Substitutions in a nanobody against a hemerythrin-like protein

The target was a hemerythrin-like domain-containing protein from a Gammaproteobacteria bacterium.

Target sequence: MAYFKWEADLDVYVEKMNDQHKHLIGLMETLYQVNESGSGKEAVIDAVKNLMDYVVIHFRDEEAHMEAINFHGVEAHKQIHQHLLDDLNKFAKDFVVGDEKKLSGEFMAFLSLWINVHIVAIDTKYSADD

Starting nanobody, numbered sequentially along the chain: EVQLVESGGGLVQAGGSLRLSCAASGFTGSILMSYWYRQAPGKEREWVAAIDPGDYEAYADSVKGRFTISRDNSKNTVYLQMNSLKPEDTAVYYCNVDILIGRYRSGDYWGQGTQVTVSS

Co-folded model of the target and the binder:
Amino acid sequence: MAYFKWEADLDVYVEKMNDQHKHLIGLMETLYQVNESGSGKEAVIDAVKNLMDYVVIHFRDEEAHMEAINFHGVEAHKQIHQHLLDDLNKFAKDFVVGDEKKLSGEFMAFLSLWINVHIVAIDTKYSADD
Amino acid sequence: EVQLVESGGGLVQAGGSLRLSCAASGFTGSILMSYWYRQAPGKEREWVAAIDPGDYEAYADSVKGRFTISRDNSKNTVYLQMNSLKPEDTAVYYCNVDILIGRYRSGDYWGQGTQVTVSS
Repeated sequence: MAYFKWEADLDVYVEKMNDQHKHLIGLMETLYQVNESGSGKEAVIDAVKNLMDYVVIHFRDEEAHMEAINFHGVEAHKQIHQHLLDDLNKFAKDFVVGDEKKLSGEFMAFLSLWINVHIVAIDTKYSADD
Repeated sequence: EVQLVESGGGLVQAGGSLRLSCAASGFTGSILMSYWYRQAPGKEREWVAAIDPGDYEAYADSVKGRFTISRDNSKNTVYLQMNSLKPEDTAVYYCNVDILIGRYRSGDYWGQGTQVTVSS
């Protein structure tokens, strides 16, 4: 069973954003599986890098969408996006420079919270305006 | 049934302070995002502040440095500490919370509002 899985309740009613959210969740699941399989620190770092690279693309595109539709909450959303990105970067940096061979349970809890905060609580608000 | 009870509004002199509270009850899930909005007479409702479950705070530029949002999970309560108040802060302040009701589903709930009046 997947630890991170797309479900219909994650629908924000914007096809491009749903597609990107599906890809993002897929990268999180890949990271989880690589981390749990004992594939080694380099494999985990690669999975984290793939996730971080896509988060940057996704946030850029999502913010552009919010601006294009004149979403009233764009400033709040951008600040929350920056905090989520800053935390992801901090977890990734600490892992790369540290001696740990796998990511912590705290990191996995952060990713789960990230889905709920980012998609469920925040992103559904821009679809209500659309 | 979910209830949000706002309190702490009132009349205050410019330069003064108020602390708003919004207590949420009537649910079994978790609060995800908590927000404060405000609406001055004849204006559209505008976002003021937000706080997430990790205690990350976000603020509108007009209140940054003067207002502080916080929360107490044990009481399901969100707060807005308003310092250095200005007449342009006069508005009805609304709390808004997202409460997780399924694995990936939330309900969006609003309070009835509390009046803040800042006199010069």

All structures and changes in binding described here were predicted by computation, and none was measured.

Round 1. The substitution D98Q, in CDR3, came out ahead of the starting design in the prediction and became the reference. The binder's Asp98 had rested against the target's Ala121 and formed a salt bridge with Lys125. Gln98 stayed beside Ala121 but hydrogen-bonded to the target's Thr124. Lys125 also lost its bonds to the binder's Asn96 and Asp108, while in CDR2, Tyr56 and Ala58 gained contact with the target's Ile80 and Ala76, respectively. A longer, neutral amide seemed to suit this spot, and pairing with Lys125 was apparently dispensable.

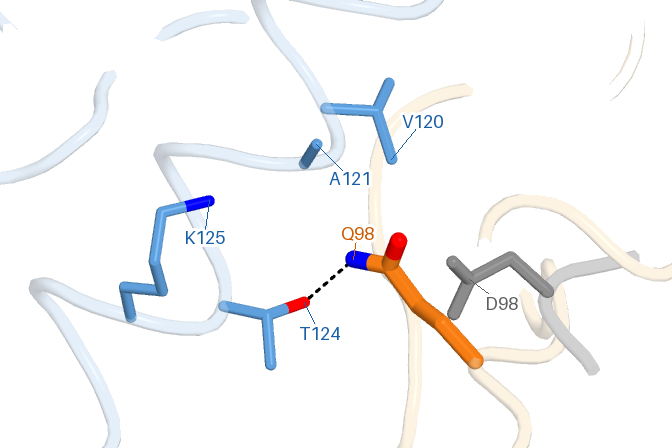
D98Q, with the old side chain in gray, the new one in orange and the target's Val120, Ala121, Thr124 and Lys125 in blue. Here and below, any dashes link polar atoms that lie close in one sampled model; the description keeps to bonds found in a majority of the models.

Round 2. Y104H, also in CDR3, left the prediction essentially unchanged, and the reference stood. The binder's Tyr104 had only grazed the target's Asn116, Val120 and Asp123, whereas the smaller histidine settled against the target's Asp9 and Tyr13. The binder's Arg103 also reached Asp9, and its Leu32 and Met33 gained contacts, but Gln98 slipped off the target's Ala121. These gains and losses may have cancelled out.

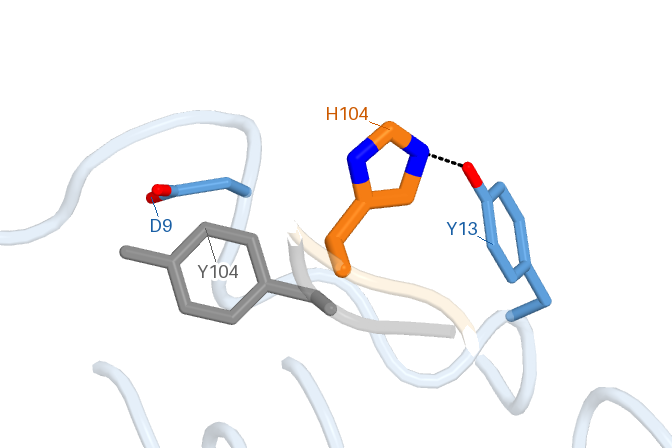
Y104H near the target's Asp9 and Tyr13, with the old binder laid onto the new pose.

Round 3. The predicted effect of Q98N was negative, so the glutamine stayed. The binder's Asn98 still touched the target's Ala121 but made no hydrogen bond to Thr124. The binder's Ser106 let go of Thr124 too, bonding instead to the backbone of the target's Val120. Asparagine offers the same amide on a chain one carbon shorter, which suggests that reach mattered here.

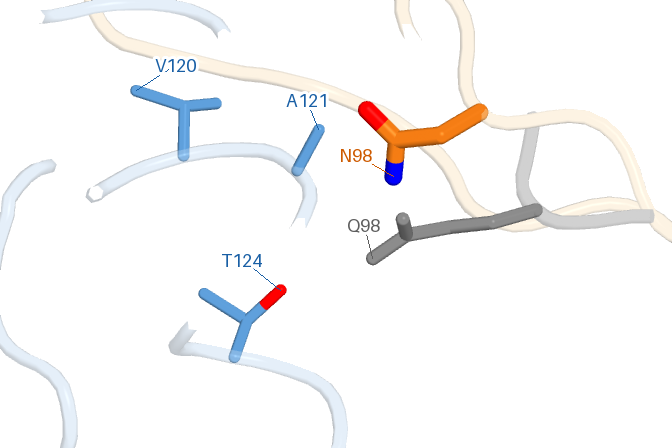
Q98N beside the target's Val120, Ala121 and Thr124.

Round 4. A58Q in CDR2, together with Y104W in CDR3, came out far behind in the prediction, and both were dropped. In the reference, the binder's Ala58 lay against the target's Ala76 and Gln79, while its Tyr104 made only glancing contacts. The variant could not be placed reliably on the target, so its contacts are unknown. Both substitutions added bulk, and crowding at the snug position 58 was plausible, but their effects could not be separated.

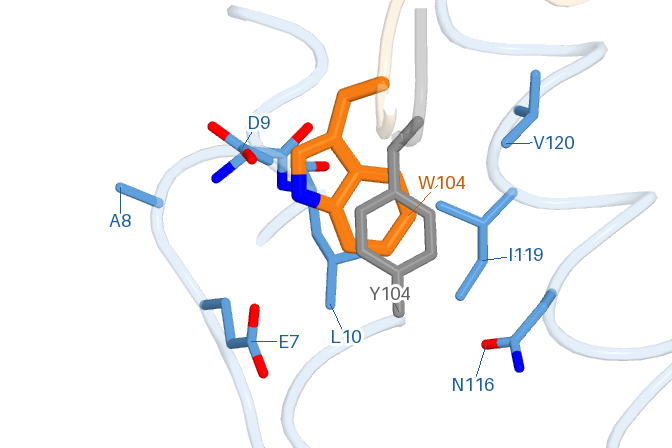
Y104W laid onto the earlier design's pose, near target residues including Asp9, Leu10, Asn116 and Val120.

Round 5. L100I, in CDR3, made no real difference to predicted binding and was not kept. The binder's Leu100 had just brushed the target's Val120, and isoleucine, which branches closer to the backbone, found no lasting contact. Nearby, the binder's Gln98 lost touch with the target's Ala121, and Ser106 lost its hydrogen bond to the target's Thr124, without apparent cost.

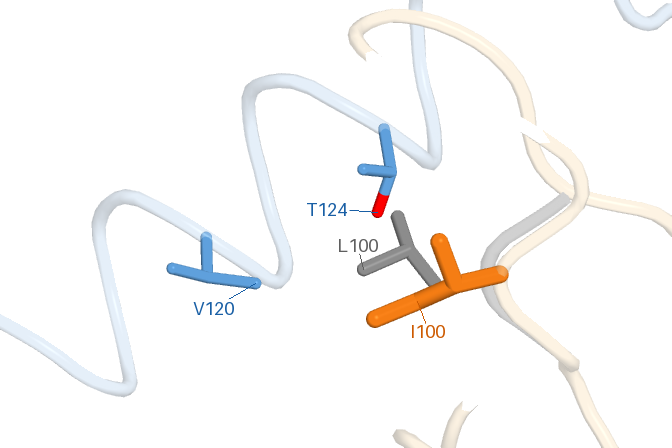
L100I near the target's Val120 and Thr124, with the old binder laid onto the new pose.

Round 6. For Y104H combined with D108E, both in CDR3, the predicted effect was positive, and the pair entered the reference. The binder's His104 merely skimmed the target's Thr124, a contact as marginal as the tyrosine's had been. The binder's Asp108 had likewise been at the edge of Thr124, but Glu108 lay against His72, in a target loop, and hydrogen-bonded to it. Since Y104H alone had been neutral, the longer reach of glutamate was the likelier source of the gain, although the substitutions may have cooperated.

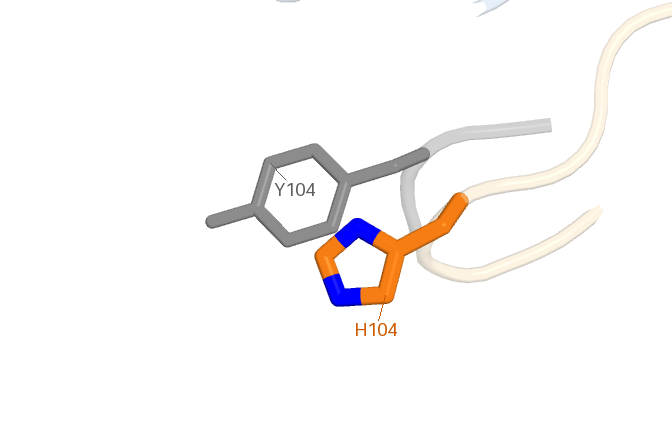
Y104H, with the old binder laid onto the new pose and no target residue close enough to be drawn.

Round 7. D52S in CDR2 and the reversal E108D put the design far behind in the prediction, and neither was retained. The binder's Ser52 touched the target's Ile80, as Asp52 had. Its Asp108 gave up the target's His72 and formed a salt bridge with Lys125, while the binder's Met33 and Tyr35 both lost hold of the target's His77. This fitted the idea that the His72 and His77 region was worth more than Lys125, though D52S may have shared the blame.

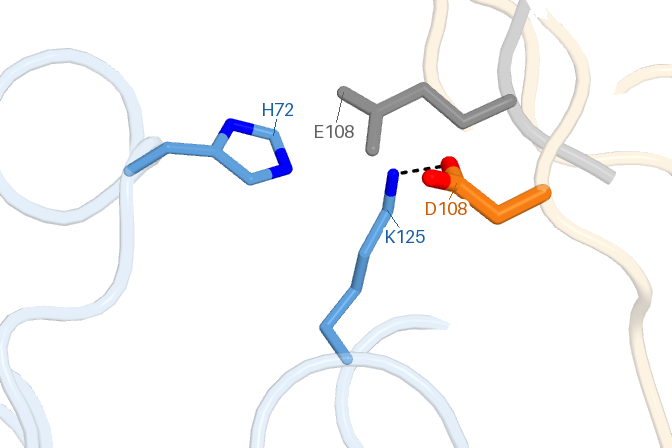
E108D with the target's His72 and Lys125.

Round 8. With L100S, the prediction stayed level and the reference remained. Serine in the binder's CDR3 gave up the leucine's faint contact with the target's Val120 and found no other partner. Since a small polar residue served about as well as a hydrophobic one, position 100 probably contributed little to the interface.

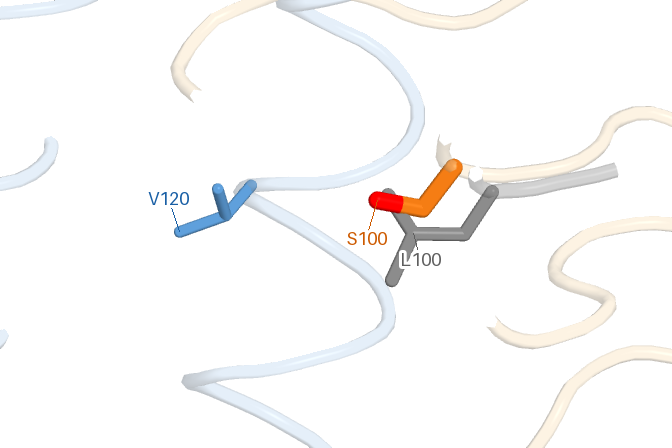
L100S near the target's Val120.

Round 9. G54L, in CDR2, came out ahead in the prediction and was carried forward. The binder's Gly54, having no side chain, had made no consistent contact. Leucine reached the target's Leu113 and Trp114, neighbors on a helix. Covering these aliphatic and aromatic surfaces with a nonpolar side chain would shield them from water, the likely reason for the gain.

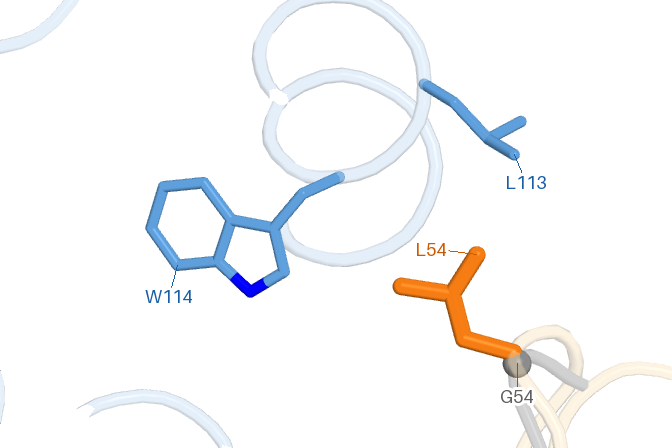
G54L beside the target's Leu113 and Trp114.

Round 10. The predicted effect of A50G in CDR2 with R105Y in CDR3 was neutral, so the reference was unchanged. The binder's Gly50 lost the alanine's light touch on the target's Ala76. Its Tyr105 grazed the target's Thr124 and Lys125, much as Arg105 had grazed Asp123. Elsewhere, the binder's Tyr56 gained the target's Phe110, while His104 left the target's Asp9. Both substituted positions appeared peripheral, though opposing effects could not be excluded.

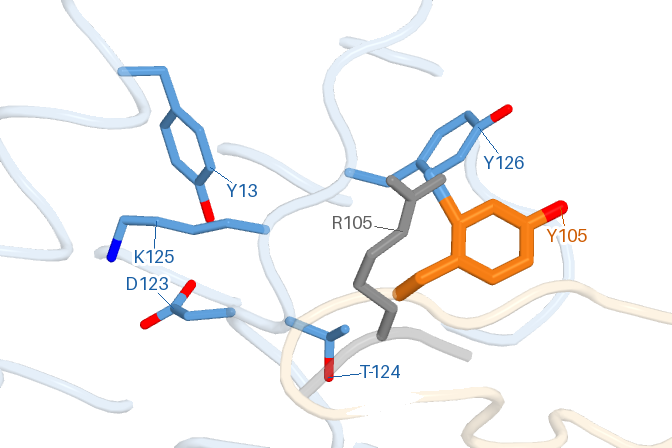
R105Y near the target's Tyr13, Asp123, Thr124, Lys125 and Tyr126.

Round 11. G107S, in CDR3, came out even with the reference in the prediction and was set aside. The binder's Gly107 had no regular partner, and serine only just reached the target's Lys125. The binder's Met33 gained contact with the target's Ile122 and its His104 hydrogen-bonded to Asp9, but its Leu32 left the target's Val120. The rearrangement brought no evident net benefit.

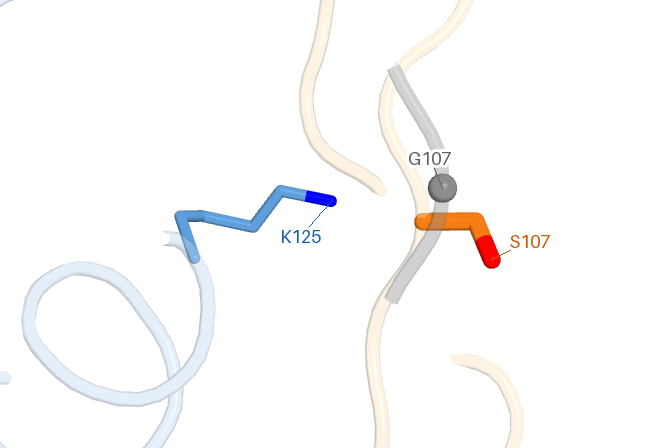
G107S near the target's Lys125.

Round 12. S30G, in CDR1, had no appreciable predicted effect and was not adopted. Neither serine nor glycine at this binder position engaged the target consistently, so removing the hydroxyl presumably cost the interface nothing.

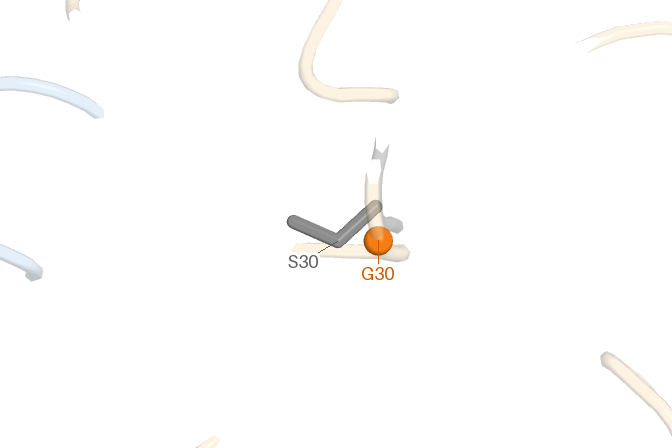
S30G, with no target residue close enough to be drawn.

Round 13. When the reversal L54G was paired with L100D, the predicted effect was negative, and the reference kept both leucines. The binder's Gly54 no longer reached the target's Leu113 and Trp114, and its Asp100 lost the slight contact with the target's Val120. Given round 9 and the earlier tolerance at position 100, uncovering the hydrophobic patch was the probable cause. A penalty from the new negative charge remained possible.

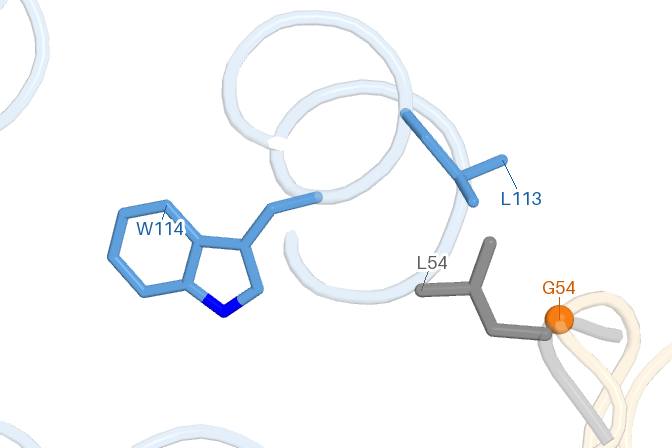
L54G beside the target's Leu113 and Trp114.

Round 14. S106T, in CDR3, came out neither ahead nor behind in the prediction, and serine was retained. The binder's Ser106 had hydrogen-bonded to the target's Asp123. Threonine, despite also carrying a hydroxyl, only brushed the target's Val120 and Thr124. The lost bond evidently counted for little, perhaps because water could replace it.

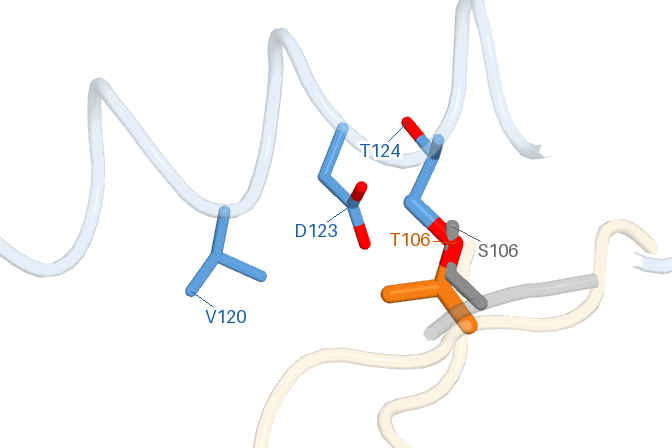
S106T near the target's Val120, Asp123 and Thr124.

Round 15. L32K, in CDR1, left predicted binding about where it was and did not enter the reference. The binder's Leu32 had leaned on the target's Val120, whereas lysine held no stable contact. Losing a hydrophobic contact might have been expected to hurt, but this one seemed to bear little weight.

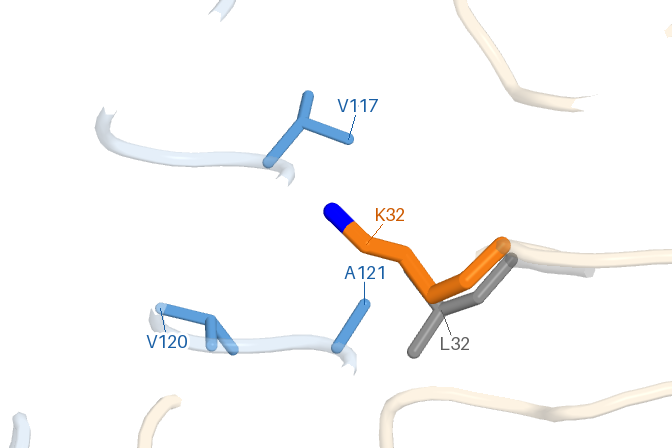
L32K near the target's Val117, Val120 and Ala121.

Round 16. For R103E, in CDR3, the predicted effect was negligible, and arginine stayed. The binder's Arg103 had lain against the target's Asp9 in a salt bridge, and glutamate placed a like charge near that same residue. The contacts did not explain why this was tolerated, although solvent screening could have weakened both attraction and repulsion.

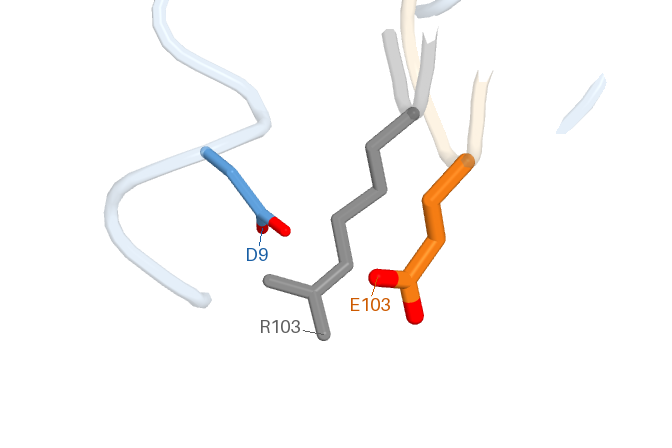
R103E beside the target's Asp9.

Round 17. A58W, in CDR2, fell far behind in the prediction and was discarded. The binder's Ala58 had fitted against the target's Ala76 and Gln79, and with tryptophan no dependable binding arrangement emerged. The large ring probably had no room against this helix. That made A58Q a stronger suspect for the loss in round 4, without clearing Y104W.

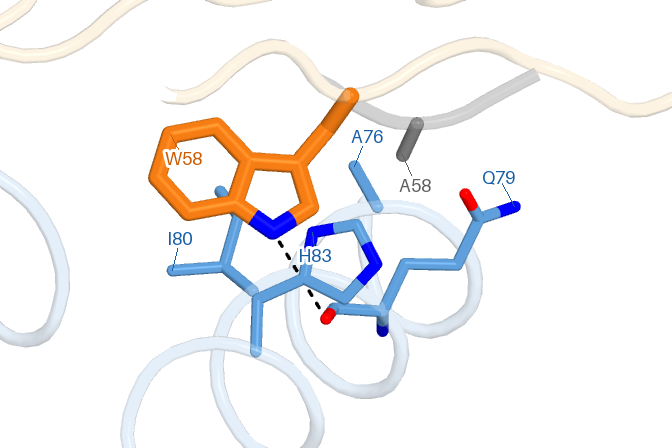
A58W beside the target's Ala76, Gln79, Ile80 and His83.

The best design overall was the reference set in round 9, carrying G54L, D98Q, Y104H and D108E. It came out far ahead of the starting nanobody in the prediction, with a confidently modelled interface.

Final sequence: EVQLVESGGGLVQAGGSLRLSCAASGFTGSILMSYWYRQAPGKEREWVAAIDPLDYEAYADSVKGRFTISRDNSKNTVYLQMNSLKPEDTAVYYCNVQILIGRHRSGEYWGQGTQVTVSS

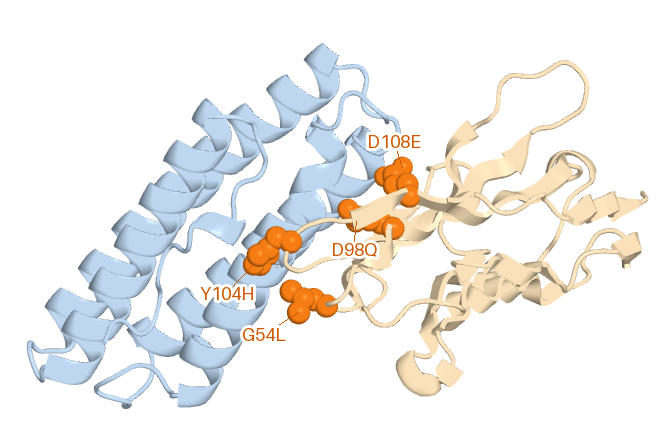
The final complex, with the target in pale blue, the binder in pale orange and the side chains that differ from the start as orange spheres.

The predictions favored a binder with a hydrophobic side chain such as leucine at position 54, covering the target's Leu113 and Trp114. They favored glutamine at 98, long enough to hydrogen-bond to the target's Thr124 and the backbone of Ala121, and a small residue, alanine, at 58. Glutamate at 108, reaching the target's His72, was also preferred, although it was never tested alone.

Around these positions lay contacts that no substitution probed. The binder's Tyr56 rested on the target's Ile80, His83 and Leu84 and hydrogen-bonded to Asp87, while the backbones of its Glu57 and Tyr59 bonded to the target's His83 and Gln79. The binder's Tyr35 and framework Tyr37 hydrogen-bonded to the target's His77 and His72, and its framework Trp47 lay against the target's Glu75 and Ala76.

Binder positions 30, 32, 100, 103, 106 and 107 tolerated the single substitutions tried, as did 104 with histidine, and offered no predicted gain. The predictions argued against bulk at 58, a return to glycine at 54, shorter side chains at 98 and probably 108, and pursuing salt bridges with the target's Lys125 at the expense of Thr124 or His72.